The target is MecI, the methicillin resistance regulatory protein, and the binder is a nanobody. Residues are numbered sequentially along each chain shown.

Target sequence: MNKNFGLSYTEKEIMELLWQSGEPLSFREILDYANDTWKKNWKKQTLNTYLLNMQKAGLIGSERGKVYQVYFPLLTREEHIHNWTRKMVKETFGGSVYSLVAAFTGGERLSEEEAEKLRKLI

Starting nanobody: EVQLVESGGGLVQAGGSLRLSCAASGSTSDINIEGWYRQAPGKQRVVVASIASSGRIYYSNSVKGRFTISRDNAKNTVYLQMNSLKPEDTAVYYCWLVDYWNNAYWGQGTQVTVSS

Here is the predicted structure of the unmutated complex.
Amino acid sequence: MNKNFGLSYTEKEIMELLWQSGEPLSFREILDYANDTWKKNWKKQTLNTYLLNMQKAGLIGSERGKVYQVYFPLLTREEHIHNWTRKMVKETFGGSVYSLVAAFTGGERLSEEEAEKLRKLI
Amino acid sequence: EVQLVESGGGLVQAGGSLRLSCAASGSTSDINIEGWYRQAPGKQRVVVASIASSGRIYYSNSVKGRFTISRDNAKNTVYLQMNSLKPEDTAVYYCWLVDYWNNAYWGQGTQVTVSS
């Protein structure tokens, strides 16, 4: 299973920062976090390229904040994981939720608790 | 492959209203997010409103309370109702969609001009 939810390594780092933040962040805030916390030694052009590509891909939006341009996720983390899971099930299991569950269990029975939770979803 | 066609733009007096439409054709049953961007002269293209696949709606602060995004699933069409228009809303408006595979699709754009 892809830990990055279909994101590149760097895209995931930036998205997790934005999701964890809970508020829009400026370019400087993202750059400082990357260089101070992740030790990336990025220049402005490097981050700008990532943010531009991520905007084109629909991962983030931007707008004018009080003083500076700010960036924010267009999908919640939960929405992104949901969409990625649907893609993975379609690509790997032909869109079959049954096939996904069968592969996960390896042919073993679910606990009665887990089976009841699944029944409520359907 | 998805194709997006905008309509409904035009010239309107400040305080007036317009309704933009974005009809999608092709395989649109599997989308992540869709909505509207705008690009004012000399400015970057910025998101105005979006609907996530979950149904969650986002509005930029500049349009919140004045604009309403909605979707007609039967017609495969997304609308942007723009009320209380201001001259600063003058821009080319683009509808936009990101499909399940993370491909982004854009319409050709429709001009909205708000005169004072």
């Amino acid at each position: 299973m892809n830990k990055n939810f279909g994101l590149s390594y760097t895209e995931k780092e930036i998205m997790e920062l934005l999701w964890q933040s809970g508020e829009p962040l400026s370019f400087r805030e993202i750059l400082d976090y990357a260089n101070d916390t992740w030790k990336k030694n990025w220049k402005k052009q490097t981050l700008n390229t990532y943010l531009l590509n991520m905007q084109k891909a629909g991962l983030i939006g931007s707008e004018r904040g009080k003083v500076y341009q700010v960036y924010f996720p267009l999908l919640t983390r939960e929405e992104h994981i949901h969409n990625w899971t649907r893609k993975m099930v379609k690509e790997t299991f032909g869109g079959s939720v049954y096939s996904l569950v069968a592969a996960f269990t390896g042919g073993e029975r679910l606990s009665e608790e887990e089976a009841e939770k699944l029944r409520k979803l359907i | 492959e998805v194709q997006l066609v905008e309509s409904g733009g035009g010239l309107v007096q400040a305080g007036g209203s317009l309704r933009l439409s974005c009809a999608a054709s092709g395989s649109t049953s599997d989308i992540n997010i869709e909505g509207w961007y705008r690009q004012a002269p000399g400015k970057q293209r910025v998101v105005v409103a979006s609907i996530a696949s979950s149904g969650r709606i986002y509005y930029s602060n500049s349009v919140k309370g004045r604009f309403t995004i909605s979707r007609d699933n039967a017609k495969n069409t997304v609308y942007l109702q723009m009320n209380s228009l201001k001259p600063e809303d003058t821009a080319v408006y683009y509808c936009w969609l990101v499909d399940y595979w993370n491909n982004a699709y854009w319409g050709q754009g429709t001009q909205v001009t708000v005169s004072s």

Whether each mutation strengthens, weakens or preserves binding is judged by computation, as are the structures; nothing here is measured.

## Asp30Ser and Tyr58His

With Asp30Ser and Tyr58His, is binding to the target tightened or loosened? Seemingly neither: the candidate is predicted to bind about as well as the starting design, which stays the best.

Asp30, in the first binding loop (CDR1), forms salt bridges with the target's Arg86 and Lys90; Ser30 keeps only a hydrogen bond to Lys90. Tyr58, in CDR2, packs against the target's Phe72 and hydrogen-bonds to its Glu63. His58 keeps the packing but loses that bond. The ring contact that survives may cushion the losses.

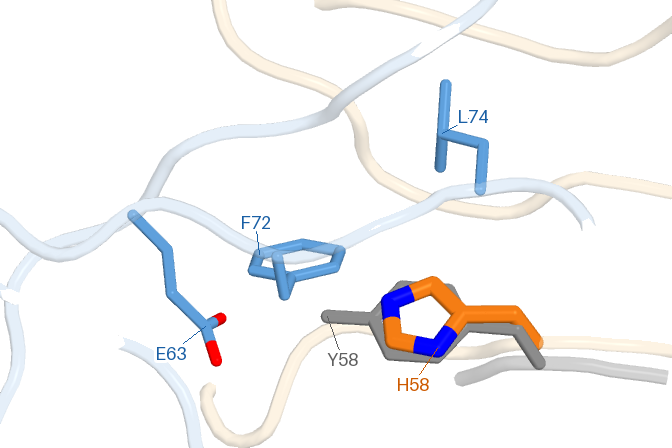
Tyr58His near the target's Glu63, Phe72 and Leu74, with the old side chain in gray, the new one in orange and the target in blue. These views use one predicted model apiece and draw its polar contacts as dashes; only those that persist from model to model count as bonds in the text.

## Asp30Ser and Ser54Asn

Does pairing Asp30Ser with Ser54Asn strengthen the binding of the nanobody to the target? No, binding is predicted to get far weaker, and the starting design remains the best.

Ser54, in CDR2, sits against the target's Glu79 and hydrogen-bonds to it. With both mutations, the model can no longer place the binder confidently. Asp30Ser also appears in the previous candidate, which holds steady, so suspicion leans towards Ser54Asn. Asn is polar too, but bulkier, and may not fit; the pair alone can't prove it.

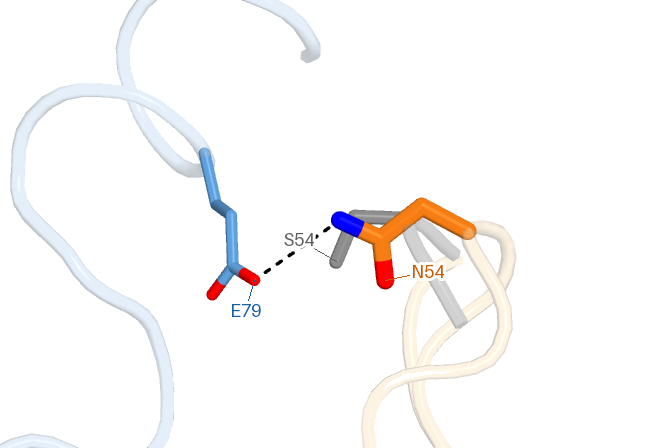
Ser54Asn beside the target's Glu79.

## Tyr100Glu and Ala104Asp

Would Tyr100Glu and Ala104Asp hurt how this binder sticks to the target? No, they should help: the candidate is predicted to bind better and becomes the best design so far.

Both positions are in CDR3. Tyr100 lies over the target's Arg86, Lys87 and Lys90, while Ala104 only grazes its Lys56. Glu100 forms a salt bridge with Lys90, and Asp104 now packs against Lys56. Negative side chains probably suit this positively charged surface better. The contacts of Asn32 with Asn83 and of Trp96 with Leu74 thin out, but the overall prediction still improves.

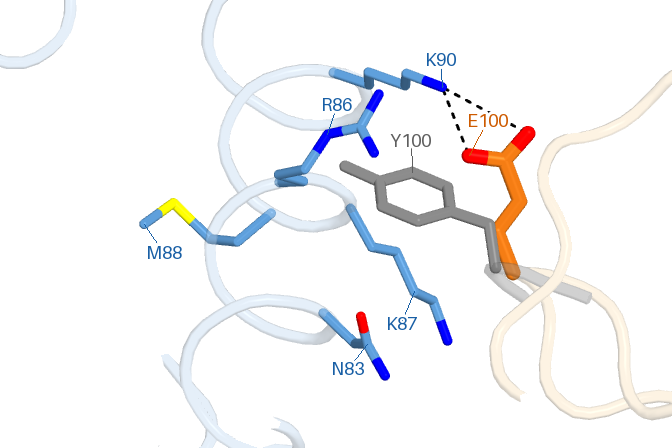
Tyr100Glu among the target's Asn83, Arg86, Lys87, Met88 and Lys90.

## Ser53Lys and Tyr58Phe

Do Ser53Lys and Tyr58Phe sacrifice binding strength? No, strength is predicted to improve, and both mutations are carried forward in a new best design.

Both are CDR2 changes. Lys53 keeps the hydrogen bond that Ser53 makes to the target's Asn83, though it brings a positive charge close to Arg86. Phe58 gives up Tyr58's hydrogen bond to Glu63 and keeps its packing on Phe72 and Leu74. A purely hydrophobic ring likely suits those two neighbors, but the gain belongs to the pair.

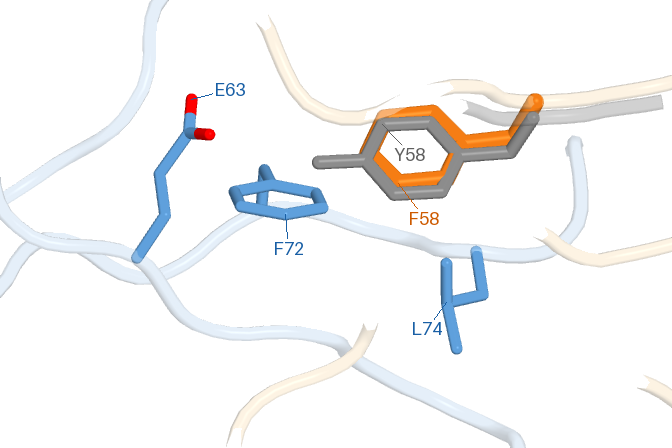
Tyr58Phe against the target's Glu63, Phe72 and Leu74.

## Asn32Thr, Lys53Thr, Trp96Tyr and Asp104Thr

Asn32Thr, Lys53Thr, Trp96Tyr and Asp104Thr: keep or toss, binding-wise? Toss; predicted binding worsens greatly, and the best design so far is unchanged.

Asn32 in CDR1 and Lys53 in CDR2 both touch the target's Asn83. In CDR3, Trp96 packs on Gly58 and hydrogen-bonds to the backbone of Lys56, while Asp104 lies against Lys56. None of the replacements is placed with confidence. Swapping Asp104 for Thr removes a negative charge beside a lysine, a plausible part of the cost, but four simultaneous mutations can't be untangled.

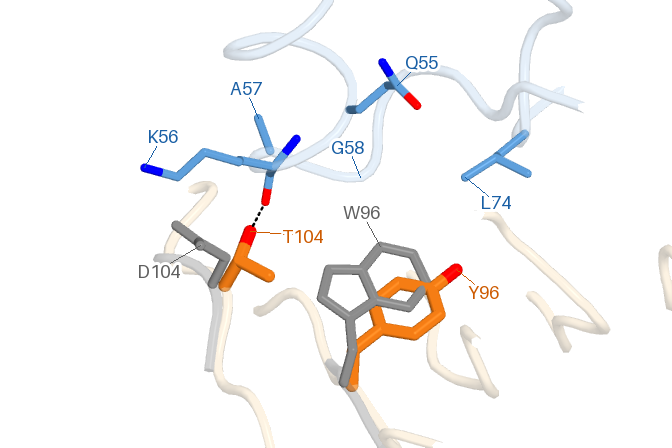
Asp104Thr and Trp96Tyr near the target's Gln55, Lys56, Ala57, Gly58 and Leu74.

## Phe58Ala and Asn102Ala

Would Phe58Ala and Asn102Ala leave the binder holding the target any differently from the best design so far? Yes, far more weakly, by prediction, so neither is kept.

Phe58 packs on the target's Phe72 and Leu74, whereas Asn102, in CDR3, only brushes Lys87. After the change, the model finds no reliable placement. Ala58 is too small to replace an aromatic ring, which is the likelier source of the damage, though the two are not tested apart.

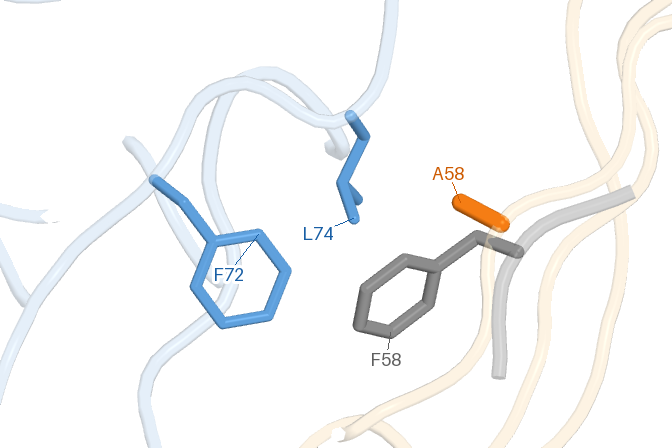
Phe58Ala facing the target's Phe72 and Leu74.

## Asp30Trp, Ile33Met, Arg56Thr and Asn102Val

With Asp30Trp, Ile33Met, Arg56Thr and Asn102Val, is binding tightened or loosened? Loosened, and heavily, according to the prediction; the best design so far stands.

Asp30 holds a salt bridge with the target's Lys90. Ile33, also in CDR1, packs on Leu74 and Leu75. Arg56, in CDR2, pairs with Glu79 and hydrogen-bonds to the backbone of Leu74. All of these contacts become uncertain. Trp30 and Thr56 each discard a charge that matches an opposite one on the target, a likely contributor within a crowded set.

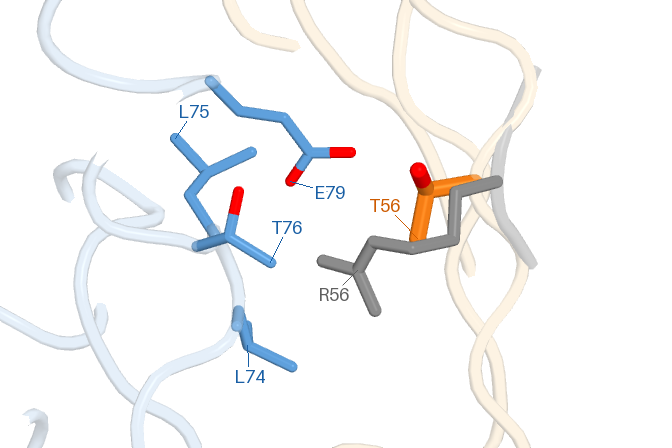
Arg56Thr, laid onto the earlier design's pose, near the target's Leu74, Leu75, Thr76 and Glu79.

## Asp99Thr and Trp101Gly

Does combining Asp99Thr with Trp101Gly strengthen the binder's hold on the target? No, binding is predicted to get weaker, and the mutations are dropped.

Trp101, in CDR3, packs on the target's Lys87 and Glu91; Gly101, with no side chain, merely grazes Lys87. Asp99 has no steady contact with the target before or after. The lost Trp packing is the visible change, but a less direct effect of Asp99Thr can't be excluded.

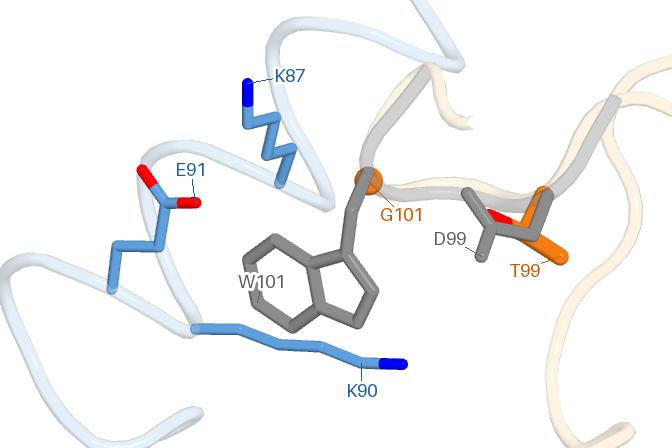
Trp101Gly and Asp99Thr near the target's Lys87, Lys90 and Glu91.

## Arg56Ala and Val98Ile

Would Arg56Ala and Val98Ile hurt how the nanobody sticks to the target? Yes, they're predicted to hurt badly, and the best design so far is retained.

Arg56 bonds with the target's Glu79 and the backbone of Leu74, while Val98, in CDR3, packs on Ala57. Neither new side chain is confidently placed. Ala56 can offer neither the charge nor the hydrogen bond, so it is the stronger suspect. Val98Ile is a milder swap that adds a little bulk, but it isn't cleared.

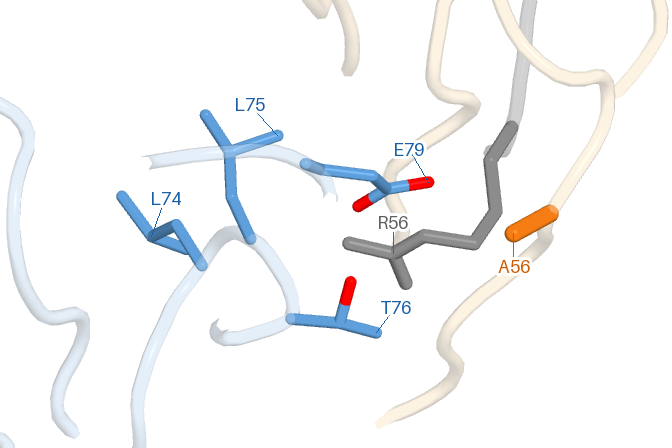
Arg56Ala near the target's Leu74, Leu75, Thr76 and Glu79.

## Asn32Ser, Lys53His, Arg56Tyr and Phe58Glu

Do Asn32Ser, Lys53His, Arg56Tyr and Phe58Glu sacrifice binding strength? Yes, a great deal of it is predicted to go, and none of the four is carried forward.

Before the change, Asn32 and Lys53 meet the target's Asn83, Arg56 pairs with Glu79, and Phe58 packs on Phe72 and Leu74. Afterwards there is no trustworthy arrangement. Glu58 would put a charge where the target offers hydrophobic side chains, a probable mismatch, though the shares of blame stay unknown.

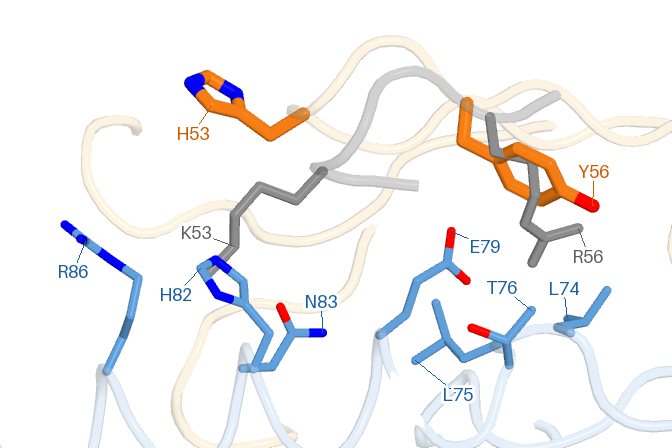
Arg56Tyr and Lys53His, laid onto the earlier design's pose, near the target's Leu74, Leu75, Thr76, Glu79, His82, Asn83 and Arg86.

## Ile31Thr, Glu34Val, Trp101Gly and Asn102Leu

Ile31Thr, Glu34Val, Trp101Gly and Asn102Leu: keep or toss? Keep; predicted binding improves, and this becomes the best design so far.

Trp101Gly is back in different company, again trading packing on the target's Lys87 and Glu91 for a light touch on Lys87. Leu102 now skims Gly6, Leu7, Ala57 and Leu59, a largely hydrophobic patch that plausibly suits it. Positions 31 and 34, in CDR1, have no steady target contact either way. The contacts don't fully explain the gain, which belongs to the group.

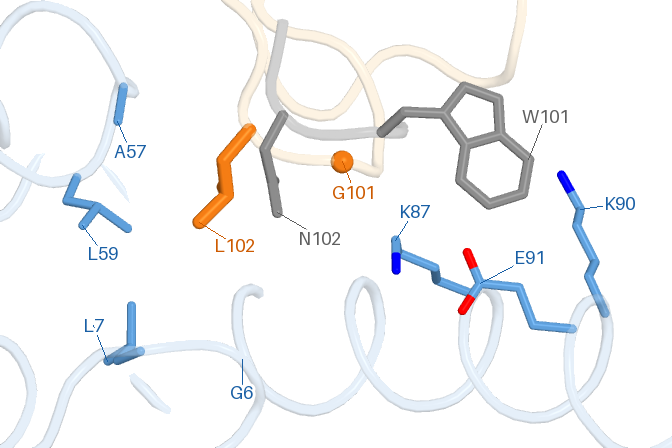
Trp101Gly and Asn102Leu near the target's Gly6, Leu7, Ala57, Leu59, Lys87, Lys90 and Glu91.

## Gly101Leu and Asp104Leu

Would Gly101Leu and Asp104Leu leave the binder gripping the target any differently from the best design so far? Yes, far more weakly, the prediction says, so Gly101 and Asp104 stay.

Gly101 barely meets the target's Lys87, and Asp104 packs on Lys56. With Leu at both, the pose is no longer dependable. Losing the negative charge near Lys56 is a likely cost, but the added bulk at 101 may matter too.

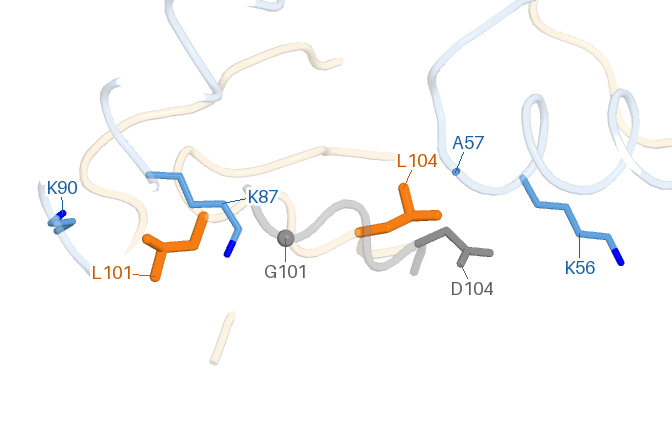
Asp104Leu and Gly101Leu near the target's Lys56, Ala57, Lys87 and Lys90.

## Lys53Pro, Phe58Leu, Trp96Leu and Val98Leu

With Lys53Pro, Phe58Leu, Trp96Leu and Val98Leu, does binding tighten or loosen? It loosens severely, by prediction, and the best design so far holds its place.

The original side chains touch the target's Asn83 (Lys53), Phe72 and Leu74 (Phe58), Gly58 and the Lys56 backbone (Trp96), and Ala57 (Val98). None of the new ones is confidently positioned. Leu stays hydrophobic at 58 and 96 but lacks an aromatic ring, which may be part of the problem.

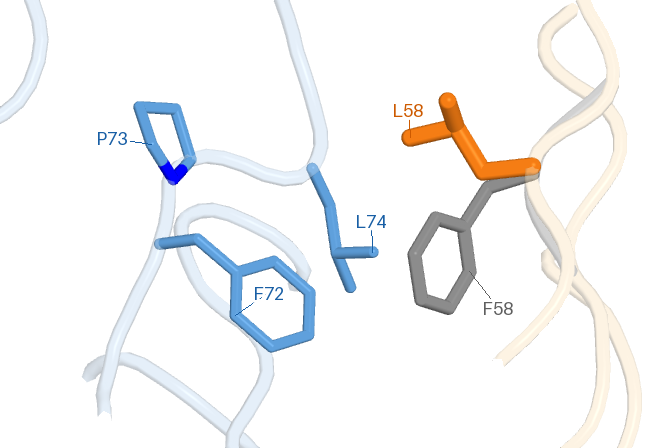
Phe58Leu, laid onto the earlier design's pose, near the target's Phe72, Pro73 and Leu74.

## Asp30Glu and Arg56Asn

Do Asp30Glu and Arg56Asn strengthen binding to the target? No, it is predicted to stay about the same, and the best design so far is not replaced.

Glu30 shifts the salt bridge from the target's Lys90 to Arg86. Asn56 loses the bond to the Leu74 backbone but still hydrogen-bonds to Glu79. Keeping the negative charge at 30 and a polar partner for Glu79 probably preserves most of the hold.

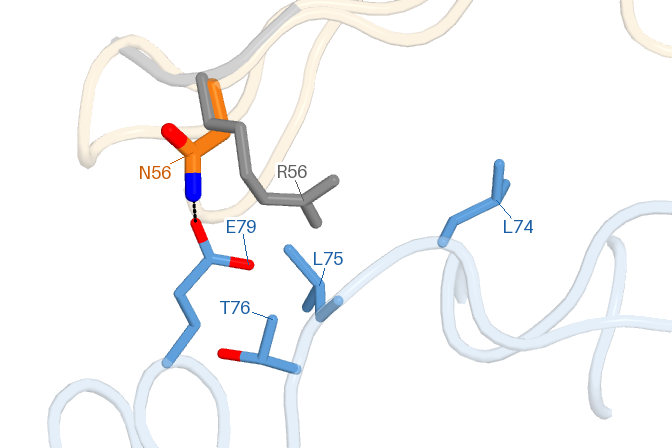
Arg56Asn near the target's Leu74, Leu75, Thr76 and Glu79.

## Asp30Ser, Ala52Tyr, Glu100Ile and Leu102Pro

Would Asp30Ser, Ala52Tyr, Glu100Ile and Leu102Pro hurt the binder's grip on the target? Yes, the predicted harm is large, and all four are left behind.

Ala52, in CDR2, only grazes the target's Leu75 and Glu79, and Leu102 makes similarly light contacts. Glu100 does more, with a salt bridge to Lys90 and packing on Lys87. Ile100 cannot form that salt bridge, a likely loss, yet the bulky Tyr52 or another mutation could be equally to blame.

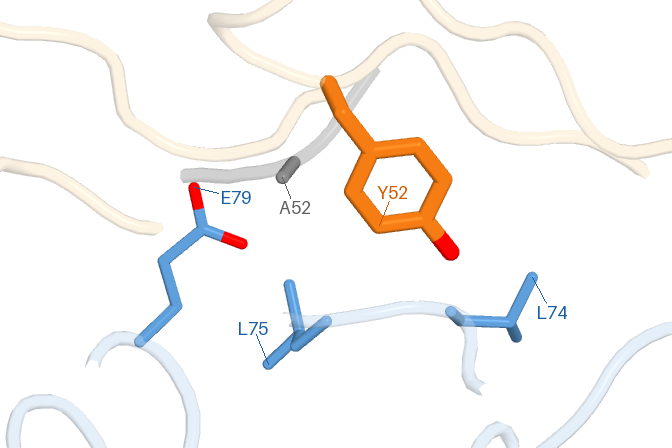
Ala52Tyr near the target's Leu74, Leu75 and Glu79.

## Ile33Phe and Phe58Arg

Do Ile33Phe and Phe58Arg sacrifice binding strength? Yes, much of it, as predicted, and the best design so far keeps Ile33 and Phe58.

Ile33 packs on the target's Leu74 and Leu75, and Phe58 on Phe72 and Leu74. Neither replacement settles into a convincing position. A charged Arg58 is probably a poor match for that hydrophobic pair, while Phe33 may simply be too large; the result doesn't separate them.

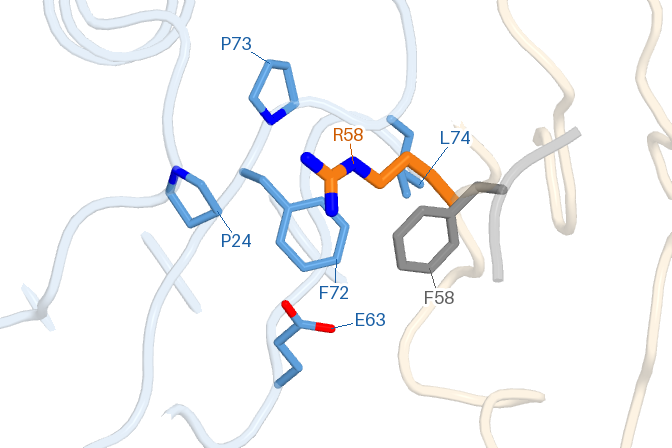
Phe58Arg near the target's Pro24, Glu63, Phe72, Pro73 and Leu74.

## Leu102Val and Asp104Tyr

Leu102Val and Asp104Tyr: keep or toss? Toss; binding is predicted to worsen greatly, and the best design so far stays as it is.

Here the new side chains do find contacts: Val102 packs on the target's Ala57, and Tyr104 still packs on Lys56. Elsewhere, Glu100 loses its packing on Lys87 and Trp106 its packing on Lys56. Removing Asp104's negative charge may contribute, but the contacts alone don't account for so large a drop.

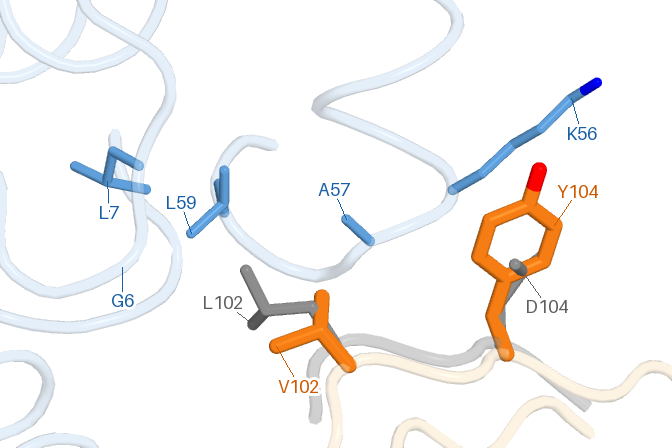
Leu102Val and Asp104Tyr near the target's Gly6, Leu7, Lys56, Ala57 and Leu59.

## The best design overall

The overall best is the design that gained Ile31Thr, Glu34Val, Trp101Gly and Asn102Leu on top of Tyr100Glu, Ala104Asp, Ser53Lys and Tyr58Phe. It is predicted to bind far better than the starting nanobody.

Final nanobody: EVQLVESGGGLVQAGGSLRLSCAASGSTSDTNIVGWYRQAPGKQRVVVASIAKSGRIFYSNSVKGRFTISRDNAKNTVYLQMNSLKPEDTAVYYCWLVDEGLNDYWGQGTQVTVSS

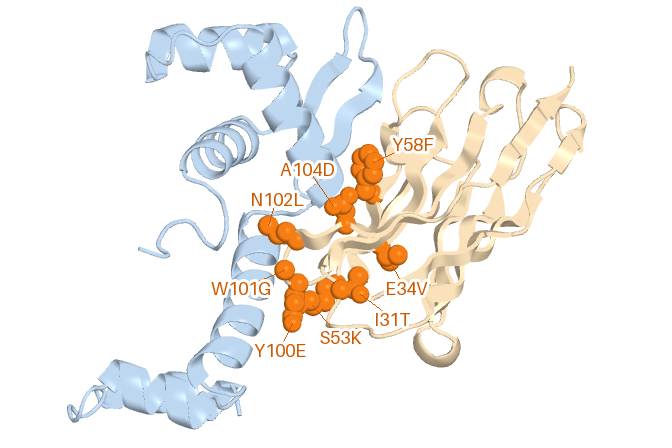
The whole final complex, with the target in pale blue, the binder in pale orange and the side chains that differ from the start as orange spheres.

## What this target wants from a binder

The predictions favor negative charge facing the target's lysines: Glu at 100 near Lys87 and Lys90, and Asp at 104 near Lys56. An acid at 30 also fits, though Ser is tolerated there in one pairing. For the target's Glu79, they favor Arg at 56, with Asn a possible stand-in; Ala, Thr and Tyr all appear in candidates that fall sharply.

Against the target's Phe72 and Leu74, position 58 favors an aromatic ring, with Phe in the best design. Ala, Leu, Glu and Arg there all accompany large losses. Ile33, Trp96 and Val98 are best left alone, as are Asn32, Lys53 and Ser54, although every warning about these six comes from combined mutations.

Position 101 depends on its company: Gly appears in both a weaker and a stronger candidate. Leu102 belongs to the best design, but its own share of the gain is unknown. Above all, the predictions advise against stripping charge from the lysine-facing positions or putting it against the hydrophobic patch.